The starting design was an 88-residue helical minibinder, modelled against a site-specific integrase from Eubacteriales.

Target sequence: MKLKDAIEEWLDELDIEKASKETIRAYTNSLKVFSKYMCDSTKLDNIKAIHIKEFAKFNKERGLKIKTQNGHISIISVLYTYLVDEVIVSKNLGYSVKLVNGNDKKEIEVLPKIKLKH

Starting design: MFSKEIEKLIVDFAKTVDWKNFKEESFDEFWTGAEKLFKERPDLYKLFAKEAEKKAGLENLINDPDRVIVLFNEAAMRAAIKHGISGN

The predicted pose of the binder on its target:
């Protein structure tokens, strides 16, 4: 099963469960960032915890705050809870990935300048 | 399953979120709201962390507050779906 098809199936399920249009749109928009990063045709079996860590790094590099990076982990966990419940996958990858560390190393944001190491 | 008290906490928190205008930038406020809630109610932080460990198969969650908040925000998003919460 492709990631694209898994997301579409989940969003169709939300519509059947009569989730509000606002929550469906919010979750759709958030998951589009992830699916575009992974390439929509990527098969679920090929997605591992390392890819979710790499997605977190991608979000950091594009300037997202750590709280926002972790927010993407929350929505990935929502998707994977559905996939586990439907027996499409065996584990929730959102639970098994280590979070992006919130210590002082994360305050070092890349500015566009040549900022040399200390 | 979460206990009645924790389920109510999750649902009440989900109702405070402006889902209509929720964007990628809104994750920061969503996170900060959960932090504030648990700072005001550390008893509920401890109770949620214990229950979430069991559900997620994690250990020592109480000492990883960032993970606690990720799981709480997941629970709030799921509750918004389950209960048809549109926010405001």
């Amino acid at each position: 099963m492709k990631l694209k098809d898994a997301i579409e199936e989940w969003l169709d399920e939300l519509d059947i469960e009569k989730a509000s249009k606002e929550t469906i749109r919010a979750y759709t928009n958030s998951l589009k960032v992830f699916s575009k990063y992974m390439c929509d045709s990527t098969k679920l079996d090929n997605i591992k915890a390392i890819h979710i860590k790499e997605f977190a790094k991608f979000n950091k590099e594009r300037g997202l705050k750590i709280k926002t990076q972790n927010g993407h982990i929350s929505i990935i966990s929502v998707l994977y809870t559905y996939l586990v419940d439907e027996v499409i996958v065996s584990k929730n990858l959102g639970y098994s990935v280590k979070l992006v560390n919130g210590n002082d190393k994360k305050e070092i944001e890349v500015l566009p300048k040549i900022k040399l190491k200390h | 399953m979460f206990s009645k008290e924790i389920e109510k906490l999750i649902v009440d928190f989900a109702k405070t979120v402006d889902w209509k205008n929720f964007k990628e930038e809104s994750f920061d406020e969503f996170w900060t709201g959960a932090e504030k809630l648990f700072k005001e109610r550390p008893d509920l932080y401890k109770l949620f962390a214990k229950e979430a460990e069991k559900k997620a198969g994690l250990e020592n969650l109480i000492n990883d507050p960032d993970r606690v908040i990720v799981l709480f925000n997941e629970a709030a998003m799921r509750a918004a779906i389950k209960h048809g919460i549109s926010g405001n």

Binder helix 4 lay along the target helix bearing S74, V78 and T81, and also reached target Y27 and Y95. Helix 2 faced the target between K67 and I75, with acidic side chains meeting target R62 and K67. The loop before helix 2 rested near target T23 and A26.

All structures and outcomes here are computed predictions, and none has been tested in the laboratory. Each variant was compared with the reference, the best design up to that point.

## Variant 1: D28E and N73L

Together, D28E in helix 2 and N73L in helix 4 were predicted to strengthen binding. D28 had rested against target K67, and the longer glutamate kept that contact while adding a salt bridge. Position 73 only grazed target S74, before and after, and binder F27 lost contact with target H72. The salt bridge was a plausible source of the gain, though neither replacement was tried alone. Both entered the reference.

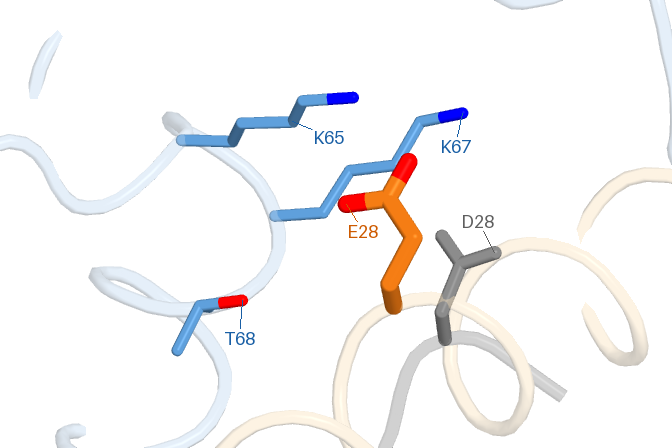
D28E near target K65, K67 and T68, with the old side chain gray, the new one orange and target residues blue. These views use one predicted model apiece and draw its polar contacts as dashes; only those that persist from model to model count as bonds in the text.

## Variant 2: F27L

With F27L in helix 2, the modelled interaction got stronger. Leucine kept the contacts with target T68, G71 and I75 and exchanged target S30 for H72. Next door, binder E28 gained a salt bridge to target K65. The benefit may have come from this part of the helix settling differently, since a replacement can act through its neighbours. This variant became the reference.

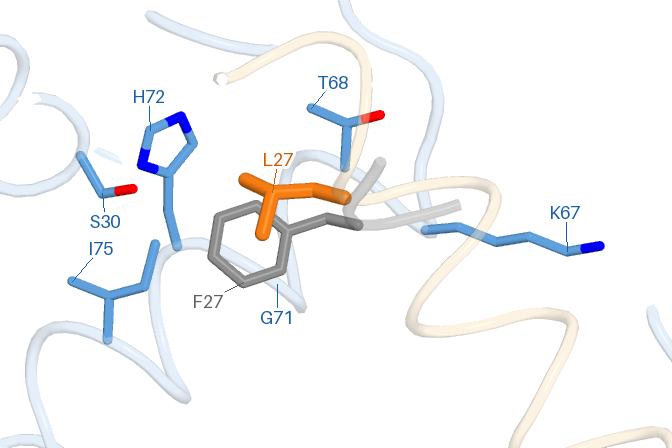
F27L among target S30, T68, G71, H72 and I75.

## Variant 3: E24Q

E24Q in helix 2 was expected to reduce affinity sharply. E24 had formed a salt bridge with target R62, touched target L64 and hydrogen-bonded to target H72. Glutamine retained only some packing against H72, and binder V70 and I85 also lost contacts. Because glutamine is close to glutamate in size, the missing negative charge was the likely cause. The reference kept E24.

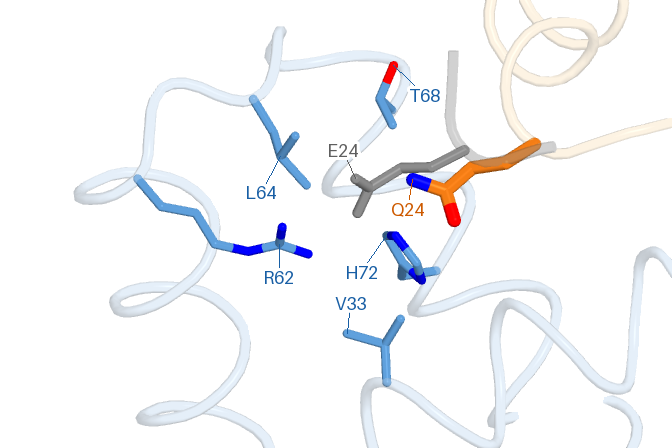
E24Q beside target R62, L64 and H72.

## Variant 4: E74H

E74H in helix 4 made the modelled interaction much weaker. The glutamate had lain against target S77, V78 and Y95, hydrogen-bonding to target T81 and Y95. With histidine, the binder could not be placed reliably, so its new contacts were unknown. A bulky, mostly neutral ring probably could not reproduce the carboxylate's bonding geometry. The replacement was dropped.

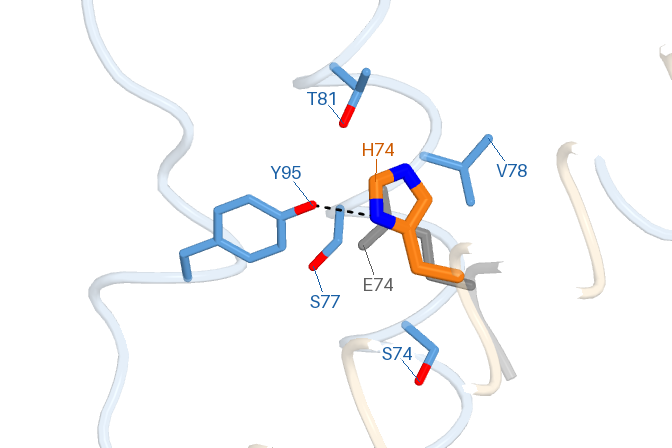
E74H with target S77, V78, T81 and Y95.

## Variant 5: W19Q and N63Y

The loop replacements W19Q and N63Y were predicted to weaken binding greatly. W19 had touched target E22 and Y27 in the reference, whereas N63 had no consistent partner on the target. The variant's position was uncertain. Losing a nonpolar surface beside target Y27 may have mattered, but the new tyrosine could also have been responsible. Neither was kept.

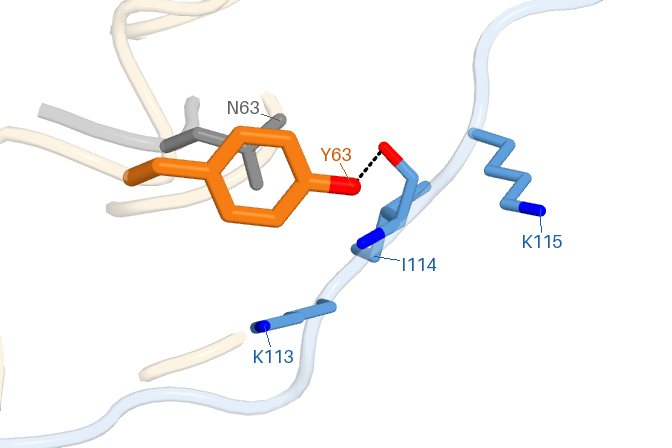
N63Y near target K113, I114 and K115.

## Variant 6: E74D

E74D was expected to reduce affinity substantially. No dependable arrangement of the complex emerged, although aspartate preserves the charge. It is one methylene shorter than glutamate and may have fallen short of target T81 and Y95. Taken with the histidine result, this suggested that the site needed both suitable hydrogen-bonding groups and enough reach. E74 stayed.

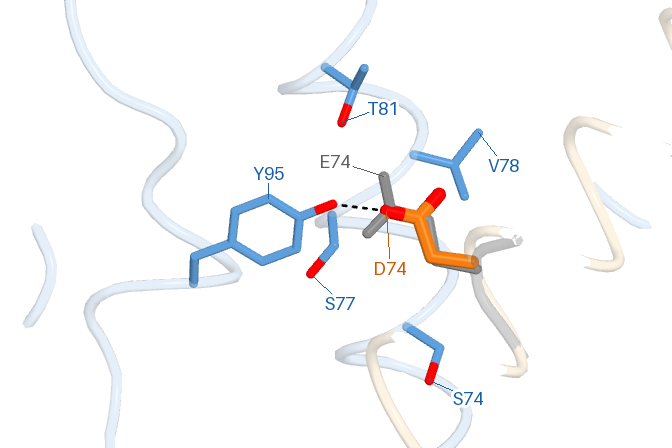
E74D with target S77, V78, T81 and Y95.

## Variant 7: E24K

The modelled interaction became far weaker with E24K. Lysine put a positive charge where glutamate had paired with target R62, and the binder no longer had a well-defined placement. Repulsion was possible, but neutral glutamine had also fared badly, so loss of the acid may have been enough. The reference was unchanged.

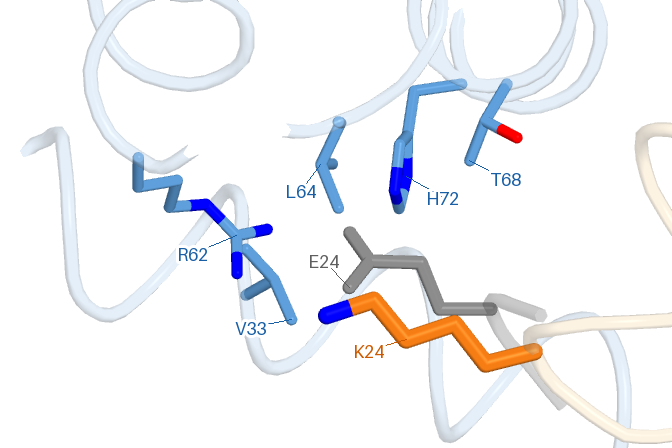
E24K beside target R62, L64 and H72.

## Variant 8: W19V and L73I

Combining W19V and L73I left predicted binding about the same. In the loop, valine kept target Y27 and traded target E22 for T23 and A26. In helix 4, isoleucine sat more firmly against target S74 than leucine had. Binder F22 and F30 gained contact with target Y27, but M77 lost its backbone hydrogen bond to that residue and its contact with target S74. Binder I85 also lost its backbone hydrogen bond to target S20.

Gains and losses appeared to cancel, and the variant was not adopted. Still, position 19 did not require tryptophan, at least alongside I73.

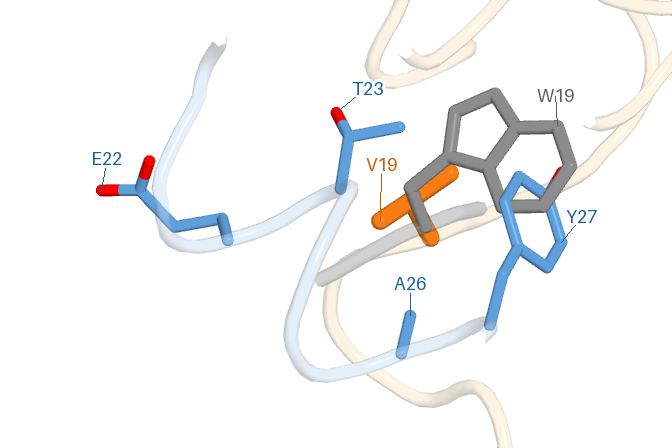
W19V against target E22, T23, A26 and Y27.

## Variant 9: E35L and R67D

E35L in helix 2 with R67D in helix 4 was predicted to weaken binding severely. E35 had made a salt bridge with target K67. Binder R67 had hydrogen-bonded to the backbone of target G94 and V97 and leaned on target L99. The variant gave no trustworthy complex to inspect. Leucine cannot form a salt bridge, and aspartate cannot donate hydrogen bonds to backbone carbonyls as arginine can, so either might have done the damage. Both were discarded.

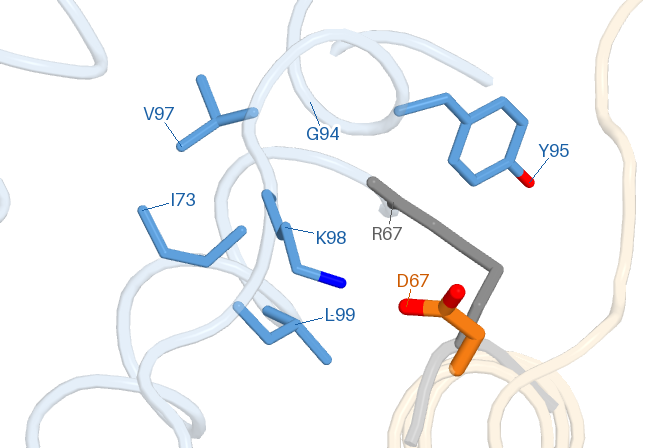
R67D near target G94, V97 and L99.

## Variant 10: E24L and I69L

The pair E24L and I69L was expected to reduce affinity by a wide margin. I69, in helix 4, had only brushed target S74, while E24 had held target R62 and H72 through polar bonds that leucine cannot make. How the variant sat was unresolved. Earlier results at position 24 made E24L the likelier cause, although I69L was not tested separately. The reference stood.

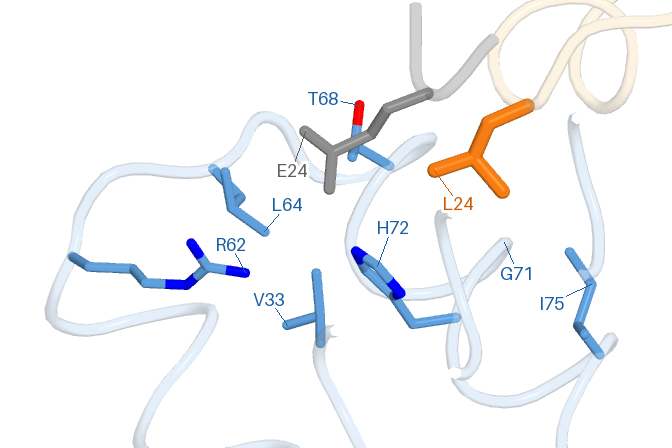
E24L beside target R62, L64, T68 and H72.

## Variant 11: K46R and R67E

With K46R in helix 3 and R67E in helix 4, the modelled interaction got much weaker. K46 had touched target L116, and R67 had bonded to the target backbone, but the new side chains could not be located with confidence. K46R conserved charge whereas R67E reversed it. Both variants with an acid at binder position 67 thus fared badly, which implicated the loss of arginine without isolating it. Neither replacement was retained.

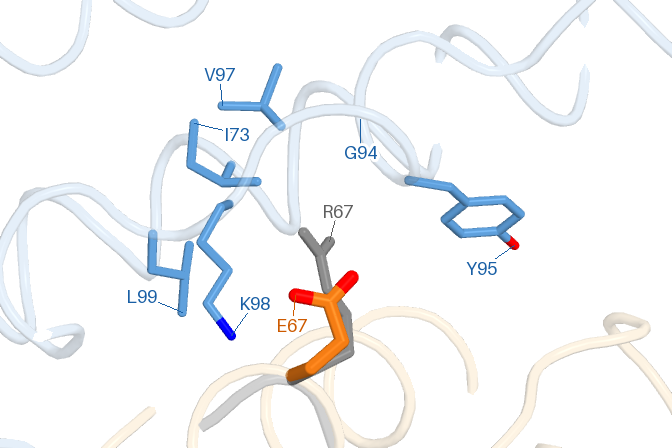
R67E near target G94, V97 and L99.

## Variant 12: K46V

K46V was expected to leave affinity essentially unchanged. Valine gave up the contact with target L116 and found no lasting substitute, while binder P42 picked up target I114. The lysine's contact near the target's C-terminus therefore seemed minor or easily compensated. The reference kept K46.

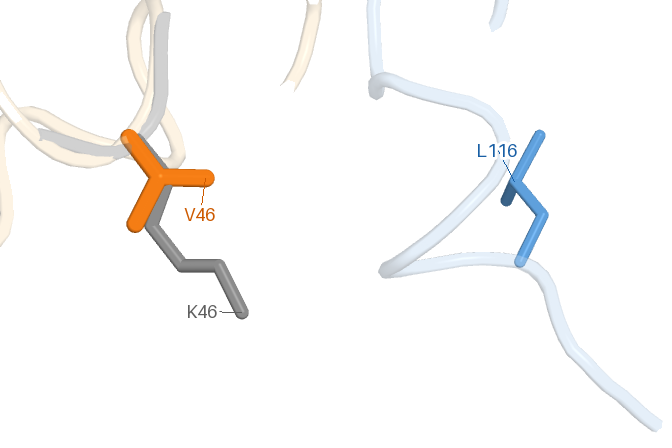
K46V next to target L116.

## Variant 13: V70A and R78H

V70A and R78H, both in helix 4, were predicted to weaken binding. Alanine kept the backbone hydrogen bond to target S74 but lost valine's packing against target I73, S74 and L99. Histidine touched target T81, as arginine had, and added target V78, while binder D66 reached target L99. These additions may not have made up for the lost nonpolar packing, though removing the arginine could also have contributed. The variant was set aside.

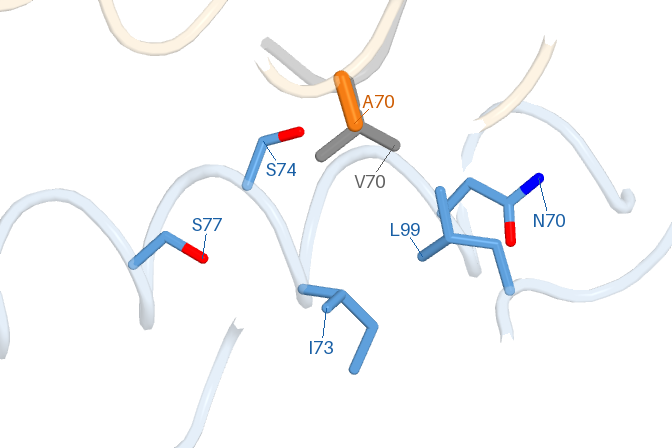
V70A among target I73, S74 and L99.

## Variant 14: W31F

W31F in helix 2 was expected to enhance affinity. Phenylalanine lay against target K67 and N70 just as tryptophan had. Binder V70 gained contact with target N70 and lost its backbone hydrogen bond to target S74. The smaller ring may have fitted more comfortably, but the contacts did not clearly explain the gain. F31 was carried into the reference.

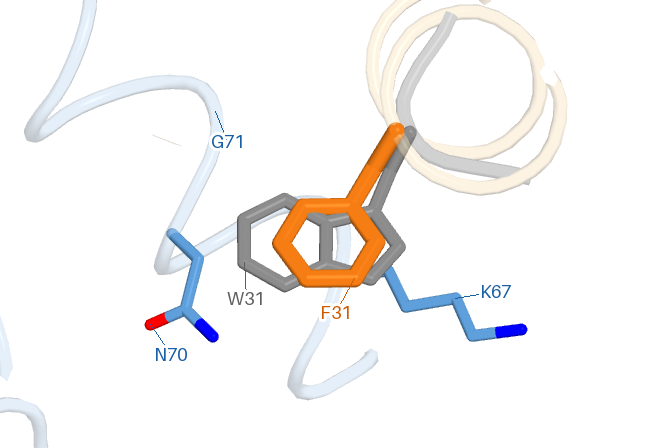
W31F against target K67, N70 and G71.

## Variant 15: A56G and S86T

The modelled interaction got weaker with A56G in helix 3 and S86T in the C-terminal loop. Glycine removed the methyl group that had touched target Y95, and it also tends to destabilize helices. Threonine settled against target S20, where serine had only skimmed target S20 and E22. Their effects could not be separated, and neither was kept.

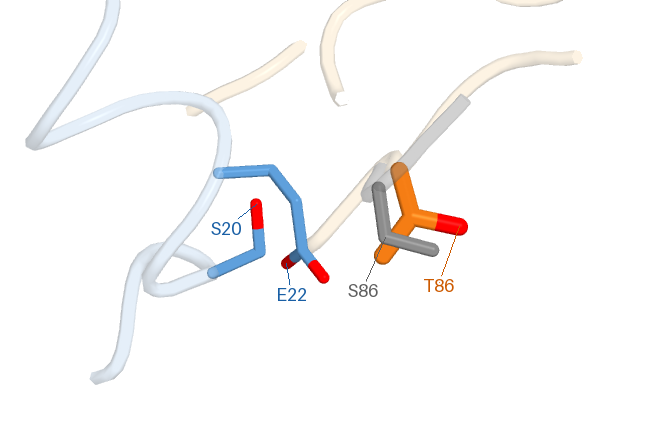
S86T near target S20 and E22.

## Variant 16: S86Y

S86Y alone was predicted to weaken binding. Tyrosine made fuller contact with target S20 than serine had, but binder I85 lost its backbone hydrogen bond to that residue, and I81 lost target A19. A larger side chain here seemed to disturb its neighbours more than it helped. S86 remained.

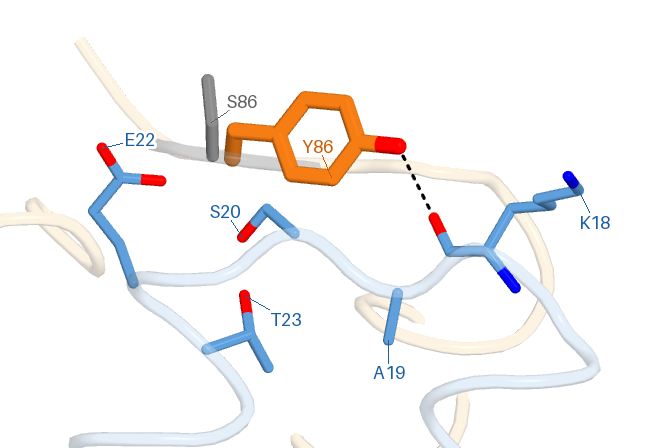
S86Y with target K18, A19, S20 and E22.

## Variant 17: L27W and M77F

L27W in helix 2 and M77F in helix 4 were together expected to enhance affinity. Tryptophan kept target T68, G71 and I75 and exchanged target H72 for S74. Phenylalanine kept target Y27, I75 and V78 and added A26, giving up target S74 and the backbone hydrogen bond to Y27.

The binder also shifted. E24 reached target T68, and V70 and E74 gained backbone hydrogen bonds to target S74, while W19, E28 and V70 lost packing against target Y27, K65 and I73, respectively. The two aromatic side chains may have covered the surface around target I75 better, but neither could be credited alone. Both were kept.

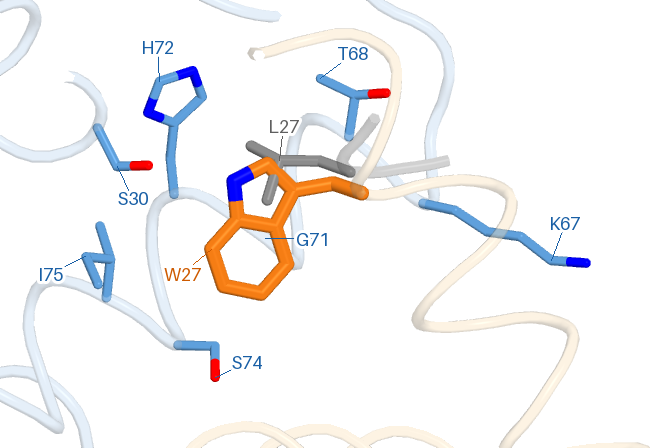
L27W among target T68, G71, H72, S74 and I75.

## What the predictions favored

Variant 17 was the best design overall, with predicted binding far stronger than at the start. Relative to the starting design, it carried F27W, D28E, W31F, N73L and M77F.

Final design: MFSKEIEKLIVDFAKTVDWKNFKEESWEEFFTGAEKLFKERPDLYKLFAKEAEKKAGLENLINDPDRVIVLFLEAAFRAAIKHGISGN

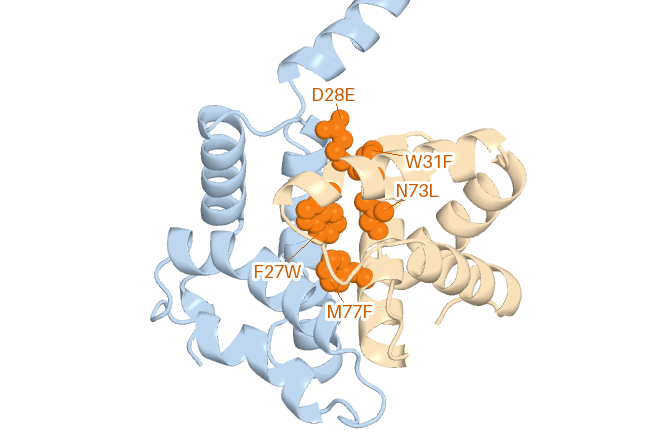
The final complex, with the target pale blue, the binder pale orange and side chains that differ from the start as orange spheres.

The predictions favored a binder with precise polar anchors. The clearest were glutamate at position 24, facing target R62 and H72, and glutamate at 74, reaching target T81 and Y95. Paired replacements gave less direct support to arginine at 67 against the target backbone, and to glutamates at 28 and 35 around target K67.

Between these anchors, the favored side chains were nonpolar: tryptophan at 27 together with phenylalanine at 77 around target I75, phenylalanine at 31, and probably valine at 70 and alanine at 56. Size alone was a poor guide, since leucine had also improved on phenylalanine at 27. Binder positions 46 and 73 appeared more tolerant.

The predictions argued against removing the charge at binder position 24, shortening the glutamate at 74 or exchanging it for histidine, and adding bulk at 86. With less certainty, they also argued against an acid at 67 and against trimming the side chains at 56 and 70.